# Reshaping a minibinder for an O-methyltransferase

The target is an O-methyltransferase from Alteromonadales, or possibly one domain of it. Its site is a helical surface rich in phenylalanines, bordered by loops and charged side chains.

Target sequence: MKYIKDTLVLSTLESLYQDASHDFKKMFPLIFKFLFSKLKPKDCQNAYLPIDKNQGEFLYDYIVSNNSKNIVEFGTSFGISTIYLAAGAREIGGHVITTELVAEKCKVAMSNFHKCNLAEFIKLKQGDALETLANYQDEIDLLVLDGWGELYLPILKLLEPRLSDGALVYADNASFPGMRPYMAYVTEKSENFETKIVKVKKGKVAVSTYRAQ

Starting 94-residue minibinder: SNLSPEEQAAKAKRAAELIKDLVDLAEEVYNKFDAKVDAGLPTDIEANVAELQAAFDKIFDHLNGDDLGELATRLLELGEINHEQRDARAAARQ

Structure prediction before any mutation:
């Protein structure tokens, strides 16, 4: 398994994980409310469960080992997963396109990308993912879904025509509210995905391989 | 580097116990809420949330980022089970 060795990237990630635990506390009132009532899409828009280090290391290794040059990510947030993706892309001459709705998060994420010298491998598009990705024309070798579960299926359907044969779709937070339509599509309704459910420290990930017919 | 491997293991075990206790409490609070809904009795979601928030606040300092992620995942899974259970009962009463 291949690992990031750049100490500047590693120290930037460590700082981000420390910051993330503080912001994560603020989500718990919403999580407790969810036990008793269904949440509206608006309530879930800014929820934040960053990938863990093992997930990040998996994505880095996957990119380098499979030569995944065209990487698209939904859900930049403060940049943790994006940094893992871009570190992999740098090794193989690829790039990352990532999208984030919240302007303040975009600003912080770009600062972090510059801090670890990865900004040149990242194109961050601020806005609604269904708009910022609407005109994407290149093939996609790796699609990472790390935002709101309700948006996963619409985004997948928007980008499916661009998925290369054998492309990986990595959908974090598979146990999250609103994931059922996405999960039904990639496990039952579509003939073009081979899907595994992977248990990670923070829950479940749906890992799907796209097979062009 | 401030903690020995043994101290890290003990801290992780304590965090796991506290997580389990809070998830058990969340399930208990939900079951009481659910029984009231089925009986047509008044409920107070804000009070239930406040009770769980208070319990969480007491244990927060014992949880690291990985612990918080584990807790959140278990609570979200419980919430999905709760909603599935209620949807199934509503359908059966139709």
């Amino acid at each position: 398994m291949k690992y990031i060795k750049d100490t500047l990237v590693l120290s930037t990630l460590e700082s981000l994980y420390q910051d993330a635990s503080h912001d994560f506390k603020k989500m718990f009132p919403l999580i407790f409310k969810f036990l008793f009532s269904k949440l509206k899409p608006k309530d879930c828009q800014n929820a934040y469960l960053p990938i863990d280090k093992n997930q990040g290391e998996f994505l880095y290794d996957y990119i380098v080992s499979n030569n995944s040059k065209n990487i698209v990510e939904f859900g930049t947030s403060f940049g943790i997963s994006t940094i893992y993706l871009a570190a992999g892309a740098r090794e193989i001459g690829g790039h990352v396109i990532t999208t984030e709705l919240v302007a303040e998060k975009c600003k912080v994420a770009m600062s972090n990308f510059h801090k670890c010298n990865l900004a040149e491998f990242i194109k961050l598009k601020q806005g609604d993912a269904l708009e910022t990705l609407a005109n994407y024309q290149d093939e996609i070798d790796l699609l990472v879904l790390d935002g709101w579960g309700e948006l996963y299926l619409p985004i997948l359907k928007l980008l499916e025509p661009r998925l290369s044969d054998g492309a990986l779709v990595y959908a974090d937070n598979a146990s999250f509210p609103g994931m059922r339509p996405y999960m039904a599509y990639v496990t039952e309704k579509s003939e073009n995905f081979e899907t595994k459910i992977v248990k990670v420290k923070k829950g479940k990930v749906a890992v799907s391989t796209y097979r062009a017919q | 580097s401030n903690l020995s491997p043994e101290e890290q293991a003990a801290k992780a075990k304590r965090a796991a116990e506290l997580i389990k206790d809070l998830v058990d409490l969340a399930e208990e609070v939900y079951n009481k809420f659910d029984a009231k809904v089925d009986a047509g009795l008044p409920t107070d979601i804000e009070a239930n949330v406040a009770e769980l928030q208070a319990a969480f606040d007491k244990i927060f300092d014992h949880l690291n980022g990985d612990d918080l992620g584990e807790l959140a995942t278990r609570l979200l899974e419980l919430g999905e089970i709760n909603h599935e259970q209620r949807d199934a009962r509503a359908a059966a009463r139709q």

All structures here are computed, and all binding outcomes are predictions rather than measurements. Each candidate is made from, and compared with, the best design so far, called the template.

## L71V+E80L

Would you expect L71V+E80L to help this binder engage the target?

Result: No, it is predicted to hinder engagement severely. In the template, binder L71 rests against target F28, and binder E80 against target F34. The candidate cannot be placed reliably, so its new contacts are unknown.

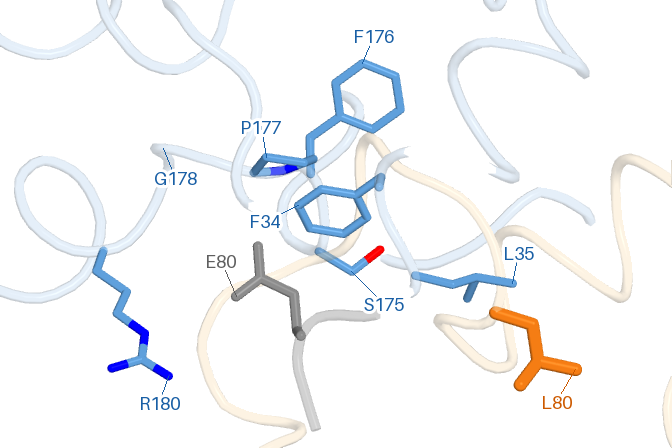
E80L overlaid on the template's pose near target F34, F176 and P177, with the old side chain gray, the new one orange and target residues blue. Here and below, any dashes link polar atoms that lie close in one sampled model; the text counts only contacts that most of the models share.

## K20E+A50D+F60V+D66E

Does this candidate weaken or strengthen the modeled association?

Result: It does neither. Binder positions 20 and 50 make no lasting contact, and V60 still meets target K25. Binder E66 touches target K201 without the aspartate's salt bridge, suggesting that bridge is dispensable.

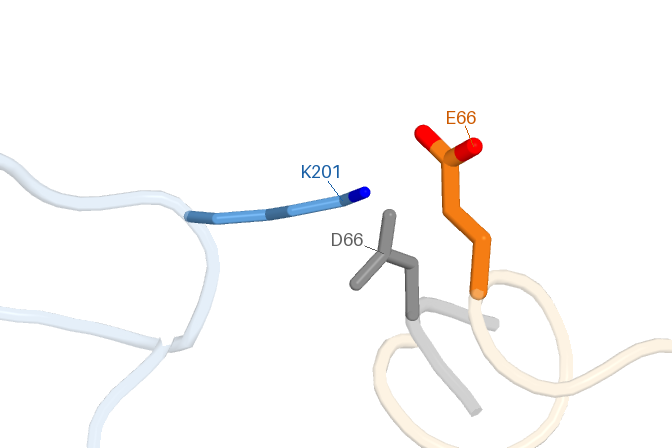
D66E beside target K201.

## L22I+N48M+F60L+L75V

Is this candidate better, worse or tied?

Result: A predicted tie. Binder I22 makes fuller contact with target F32, while positions 48 and 60 keep their partners. Binder V75 trades target F28 for L35, remaining among hydrophobic neighbors.

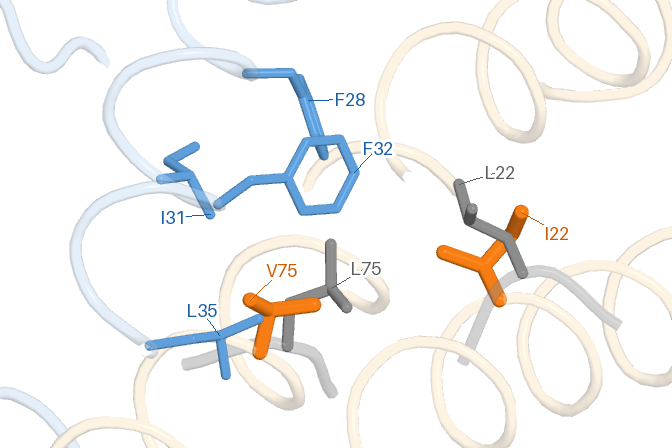
L75V and L22I with target F28, I31, F32 and L35.

## F56Y+D57N+F60K+L63F

Is the effect on predicted affinity positive, negative or null?

Result: Null. Binder Y56 keeps an aromatic ring against target F28 and F32, and position 63 stays out of contact. Binder positions 56, 57 and 60 all let go of target K25, which therefore seems a minor partner.

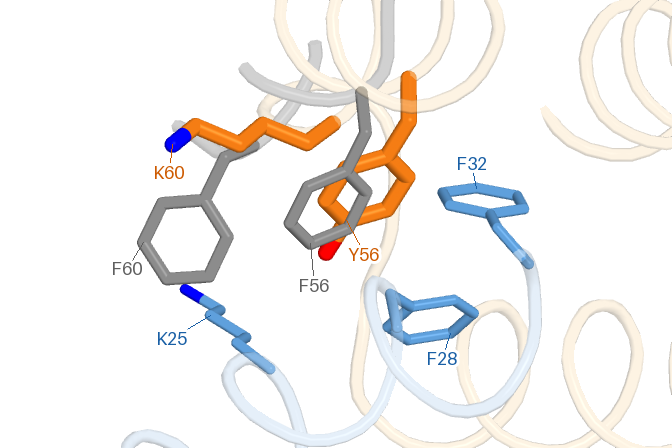
F56Y and F60K with target K25, F28 and F32.

## D57N+F60V

Following D57N+F60V, how does the binder compare with the template?

Result: It is predicted to bind comparably. Binder N57 loses only a glancing contact with target K25, which the smaller V60 still reaches.

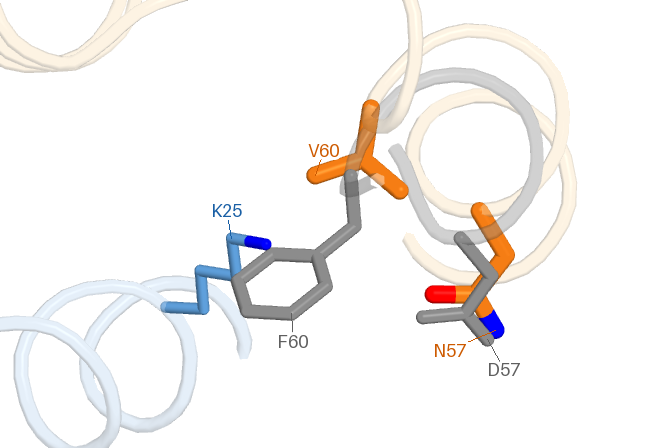
F60V and D57N near target K25.

## I45M+L52M+Q53S+D87I

Do these substitutions sacrifice predicted binding strength?

Result: No, it is preserved. Binder M45 keeps target F36, while M52 loses that ring but holds target F32. Binder position 53 shifts from target P29 to F32, and I87 gives up the salt bridge to target K38. The starting design remains the template.

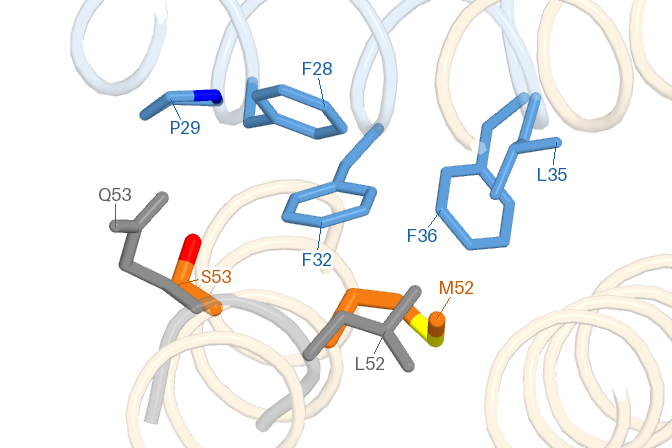
L52M and Q53S near target P29, F32 and F36.

## Y30L+F56Y+R74K+E77Y

Would you expect this set to help the binder engage?

Result: Yes, it is predicted to help, and it becomes the template. Binder E77 only grazed target K204, whereas Y77 lies against target S175 and F176, plausibly covering more of that loop. Binder L30 adds target L35 to its F36 contact, Y56 keeps target F28 and F32, and position 74 stays free. This candidate alone cannot apportion the credit.

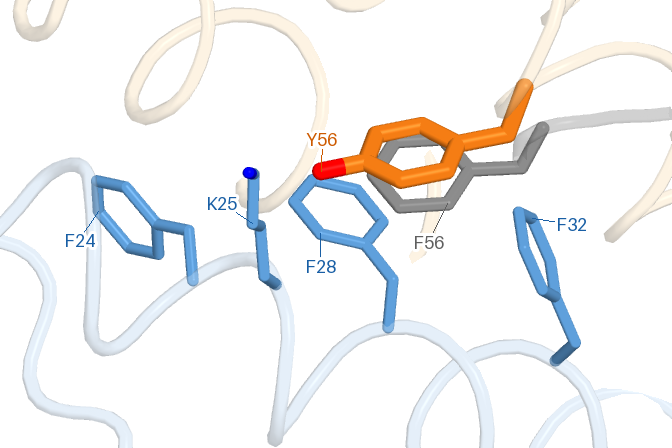
F56Y among target F24, K25, F28 and F32.

## L30Q+L75I+E80D+D87K

Does this combination weaken or strengthen the association?

Result: It greatly weakens the predicted association. Binder Q30 hydrogen-bonds to the backbone of target L35 but leaves F36, and binder I75 exchanges target F28 for L35. The shorter D80 loses target F176, and K87 cannot form the salt bridge to target K38. Losing several aromatic partners together may be the cost.

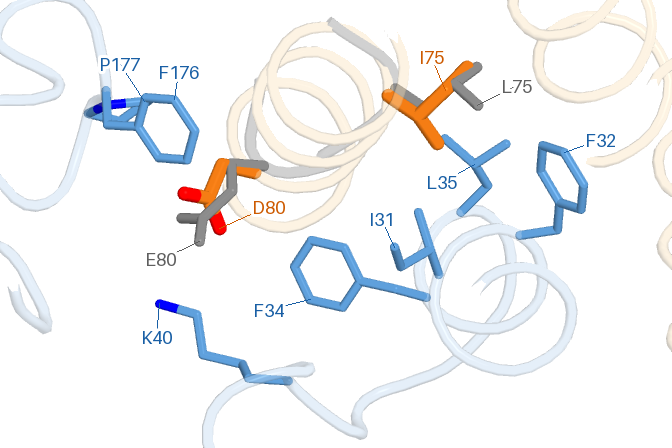
E80D and L75I near target I31, F32, F34, L35 and F176.

## L30Y+F33K+L76Y+I81E

Better, worse or a tie?

Result: Far worse, by prediction. Binder Y30 loses target L35, K33 nearly leaves target F36, and E81 drops target P177. Binder Y76 trades target I31 and C44 for P177. Putting charges where hydrophobic side chains met nonpolar partners probably contributes.

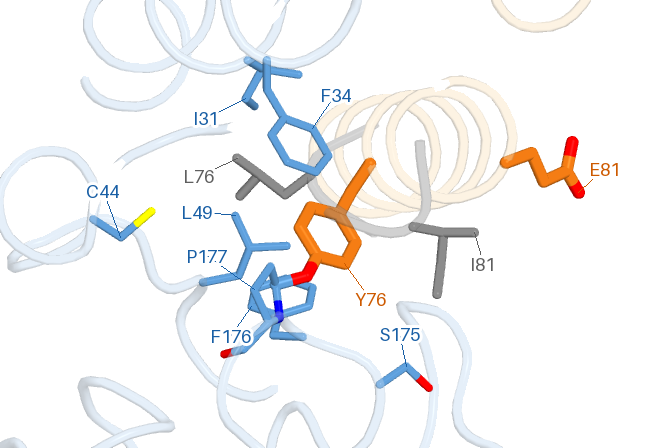
L76Y and I81E with target I31, F34, F176 and P177.

## D67F+L75K

Is the effect of this pair on computed affinity positive, negative or null?

Result: Strongly negative. The template's D67 forms a salt bridge with target K201, and its L75 nestles among target F28, I31 and F32. No dependable binding arrangement emerges for the candidate, plausibly because it removes a charge pair and puts lysine on a greasy patch.

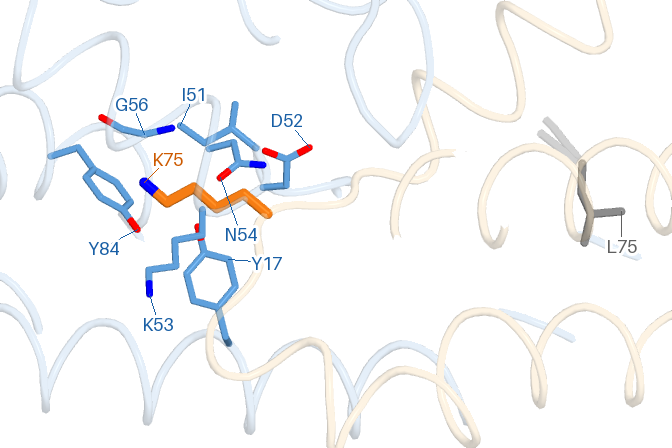
L75K overlaid on the template's pose, with target Y17, D52 and K53 among the residues drawn.

## D66E+L68H

After D66E+L68H, how does binding compare with the template's?

Result: It is predicted to be better, and both substitutions carry forward. Binder position 66 moves from target K201 to D52 and K53, hydrogen-bonding to the K53 backbone despite the like charge of D52. Binder H68 keeps target S21 and F24 but releases F28. D66E appeared earlier in a tie, so any benefit from it may depend on its surroundings.

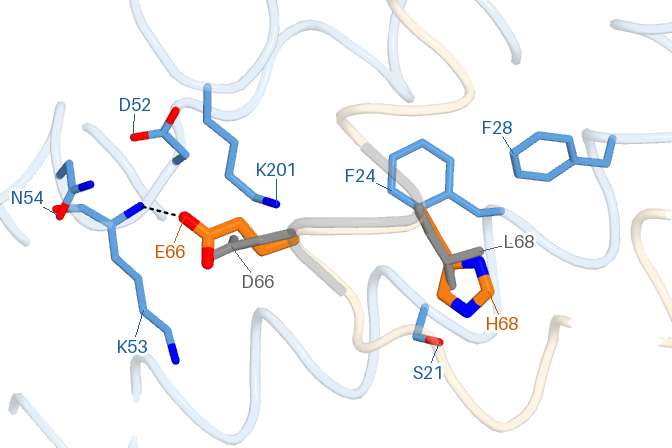
D66E and L68H with target S21, F24, D52, K53 and K201.

## E66D+L78D+E80D+D87T

Does this set sacrifice predicted binding strength?

Result: Yes, a great deal. In the template, E66 bonds to target K53, L78 touches target L35, E80 meets target F34, F176, P177 and K40, and D87 pairs with target K38. The candidate's placement is too uncertain to read contacts, but shortened acids and a new charge near target L35 are reasonable suspects.

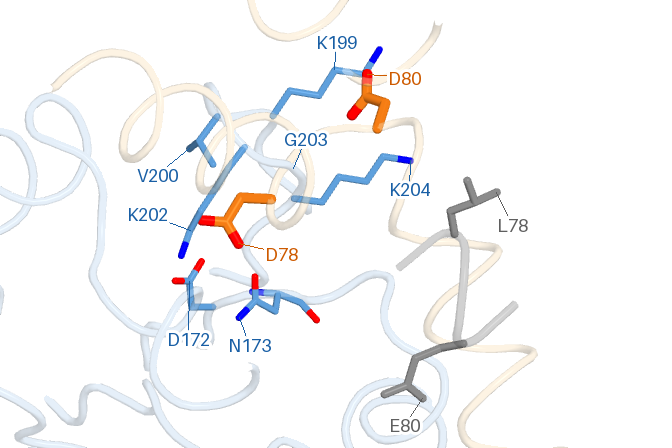
E80D and L78D overlaid on the template's pose, with target N173, K202 and K204 among the residues drawn.

## Q85R

Would you expect Q85R to help engagement?

Result: Yes, it is predicted to help, and it joins the template. Neither glutamine nor arginine at this spot on the binder's third helix touches the target consistently, so contacts do not explain the gain.

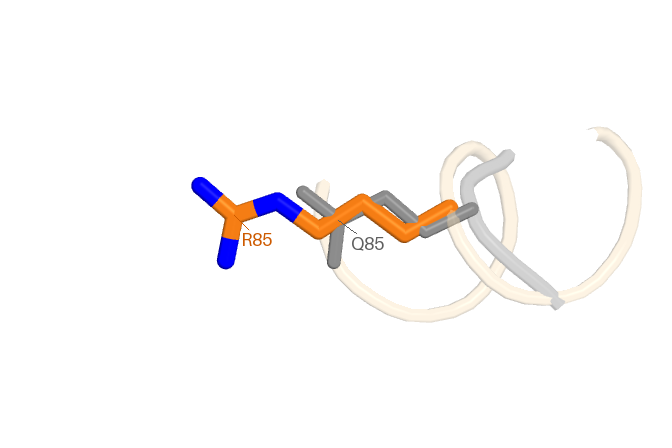
Q85R, with no target residue close enough to draw.

## V29I+L52V+N64Q+K74L

Do these substitutions weaken or strengthen the modeled association?

Result: They weaken it sharply. Binder I29 keeps target F36, and Q64 still just brushes target S21. Binder V52 loses target F36, L74 loses target K202, and G65 no longer hydrogen-bonds to target S21. No single loss can be blamed.

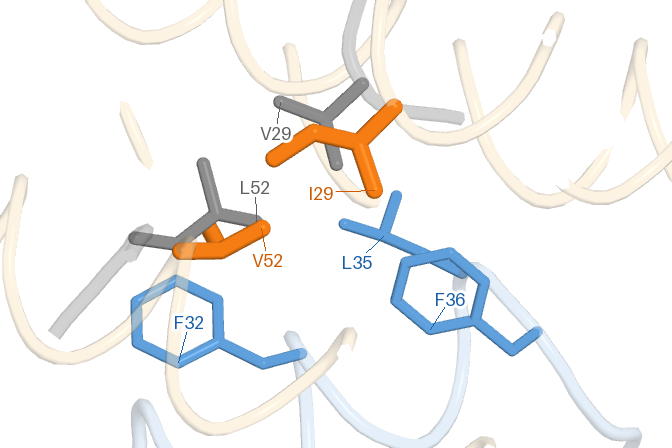
L52V and V29I beside target F32, L35 and F36.

## L52W

How would you tag L52W: better, worse or tie?

Result: Predicted to be much worse. The binder's tryptophan keeps target F32 and swaps F36 for F28. Methionine also lost F36 in a tied candidate, so bulk is the likelier problem. Consistent with crowding, binder V49 loses target F36, and binder Q53 and Y56 lose target F32, despite new contacts elsewhere.

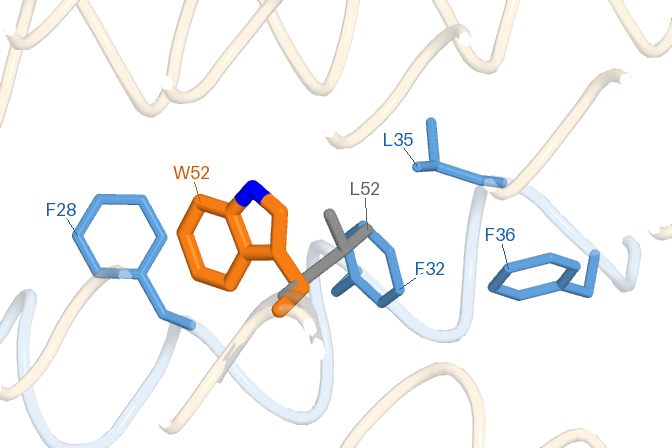
L52W among target F28, F32, L35 and F36.

## Y77E

Is the effect of Y77E on predicted affinity positive, negative or null?

Result: Strongly negative. Binder E77 still touches target S175 and F176, and even adds a hydrogen bond to S175. This lone reversion suggests that the tyrosine ring suits the loop far better than a charged group, which is costly to remove from water.

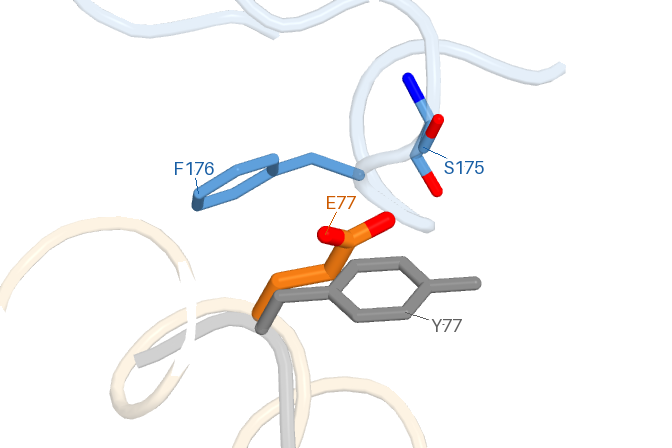
Y77E beside target S175 and F176.

## Y30L+F56Y+D66E+L68H+R74K+E77Y+Q85R

The best design carries these substitutions and is predicted to bind far better than the start, with a confidently modeled interface.

Final sequence: SNLSPEEQAAKAKRAAELIKDLVDLAEEVLNKFDAKVDAGLPTDIEANVAELQAAYDKIFDHLNGEDHGELATKLLYLGEINHERRDARAAARQ

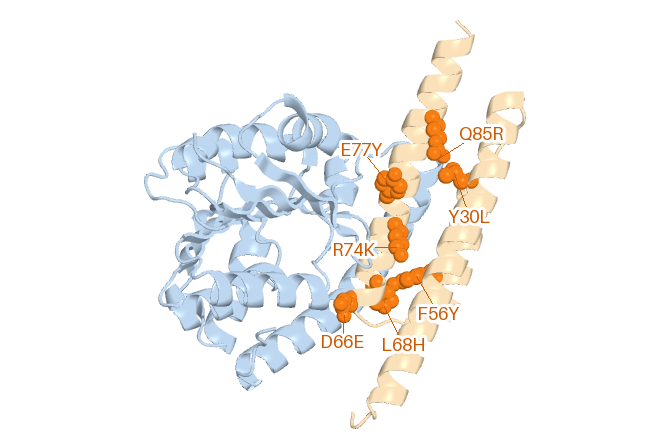
The final complex, with the target pale blue, the binder pale orange and side chains changed from the start as orange spheres.

## What this target wants

The predictions favor hydrophobic cover for target F28, F32 and F36, supplied by binder L30, F33, L52, Y56, L71 and L75. Position 52 appears to suit leucine or methionine. Binder L76, Y77, E80 and I81 cover the region around target F176 and P177, with the clearest evidence for tyrosine at 77.

At the edges, the favored binder has E66 and H68, acids facing target K201, R180 and K38, and R85 for reasons that remain unclear. Binder position 60 tolerates varied side chains.

The predictions argue against tryptophan at binder position 52 and glutamate at 77. Replacing E80, or putting a charge at 33, 75, 78 or 81, also looks risky, although those substitutions only ever appear alongside others.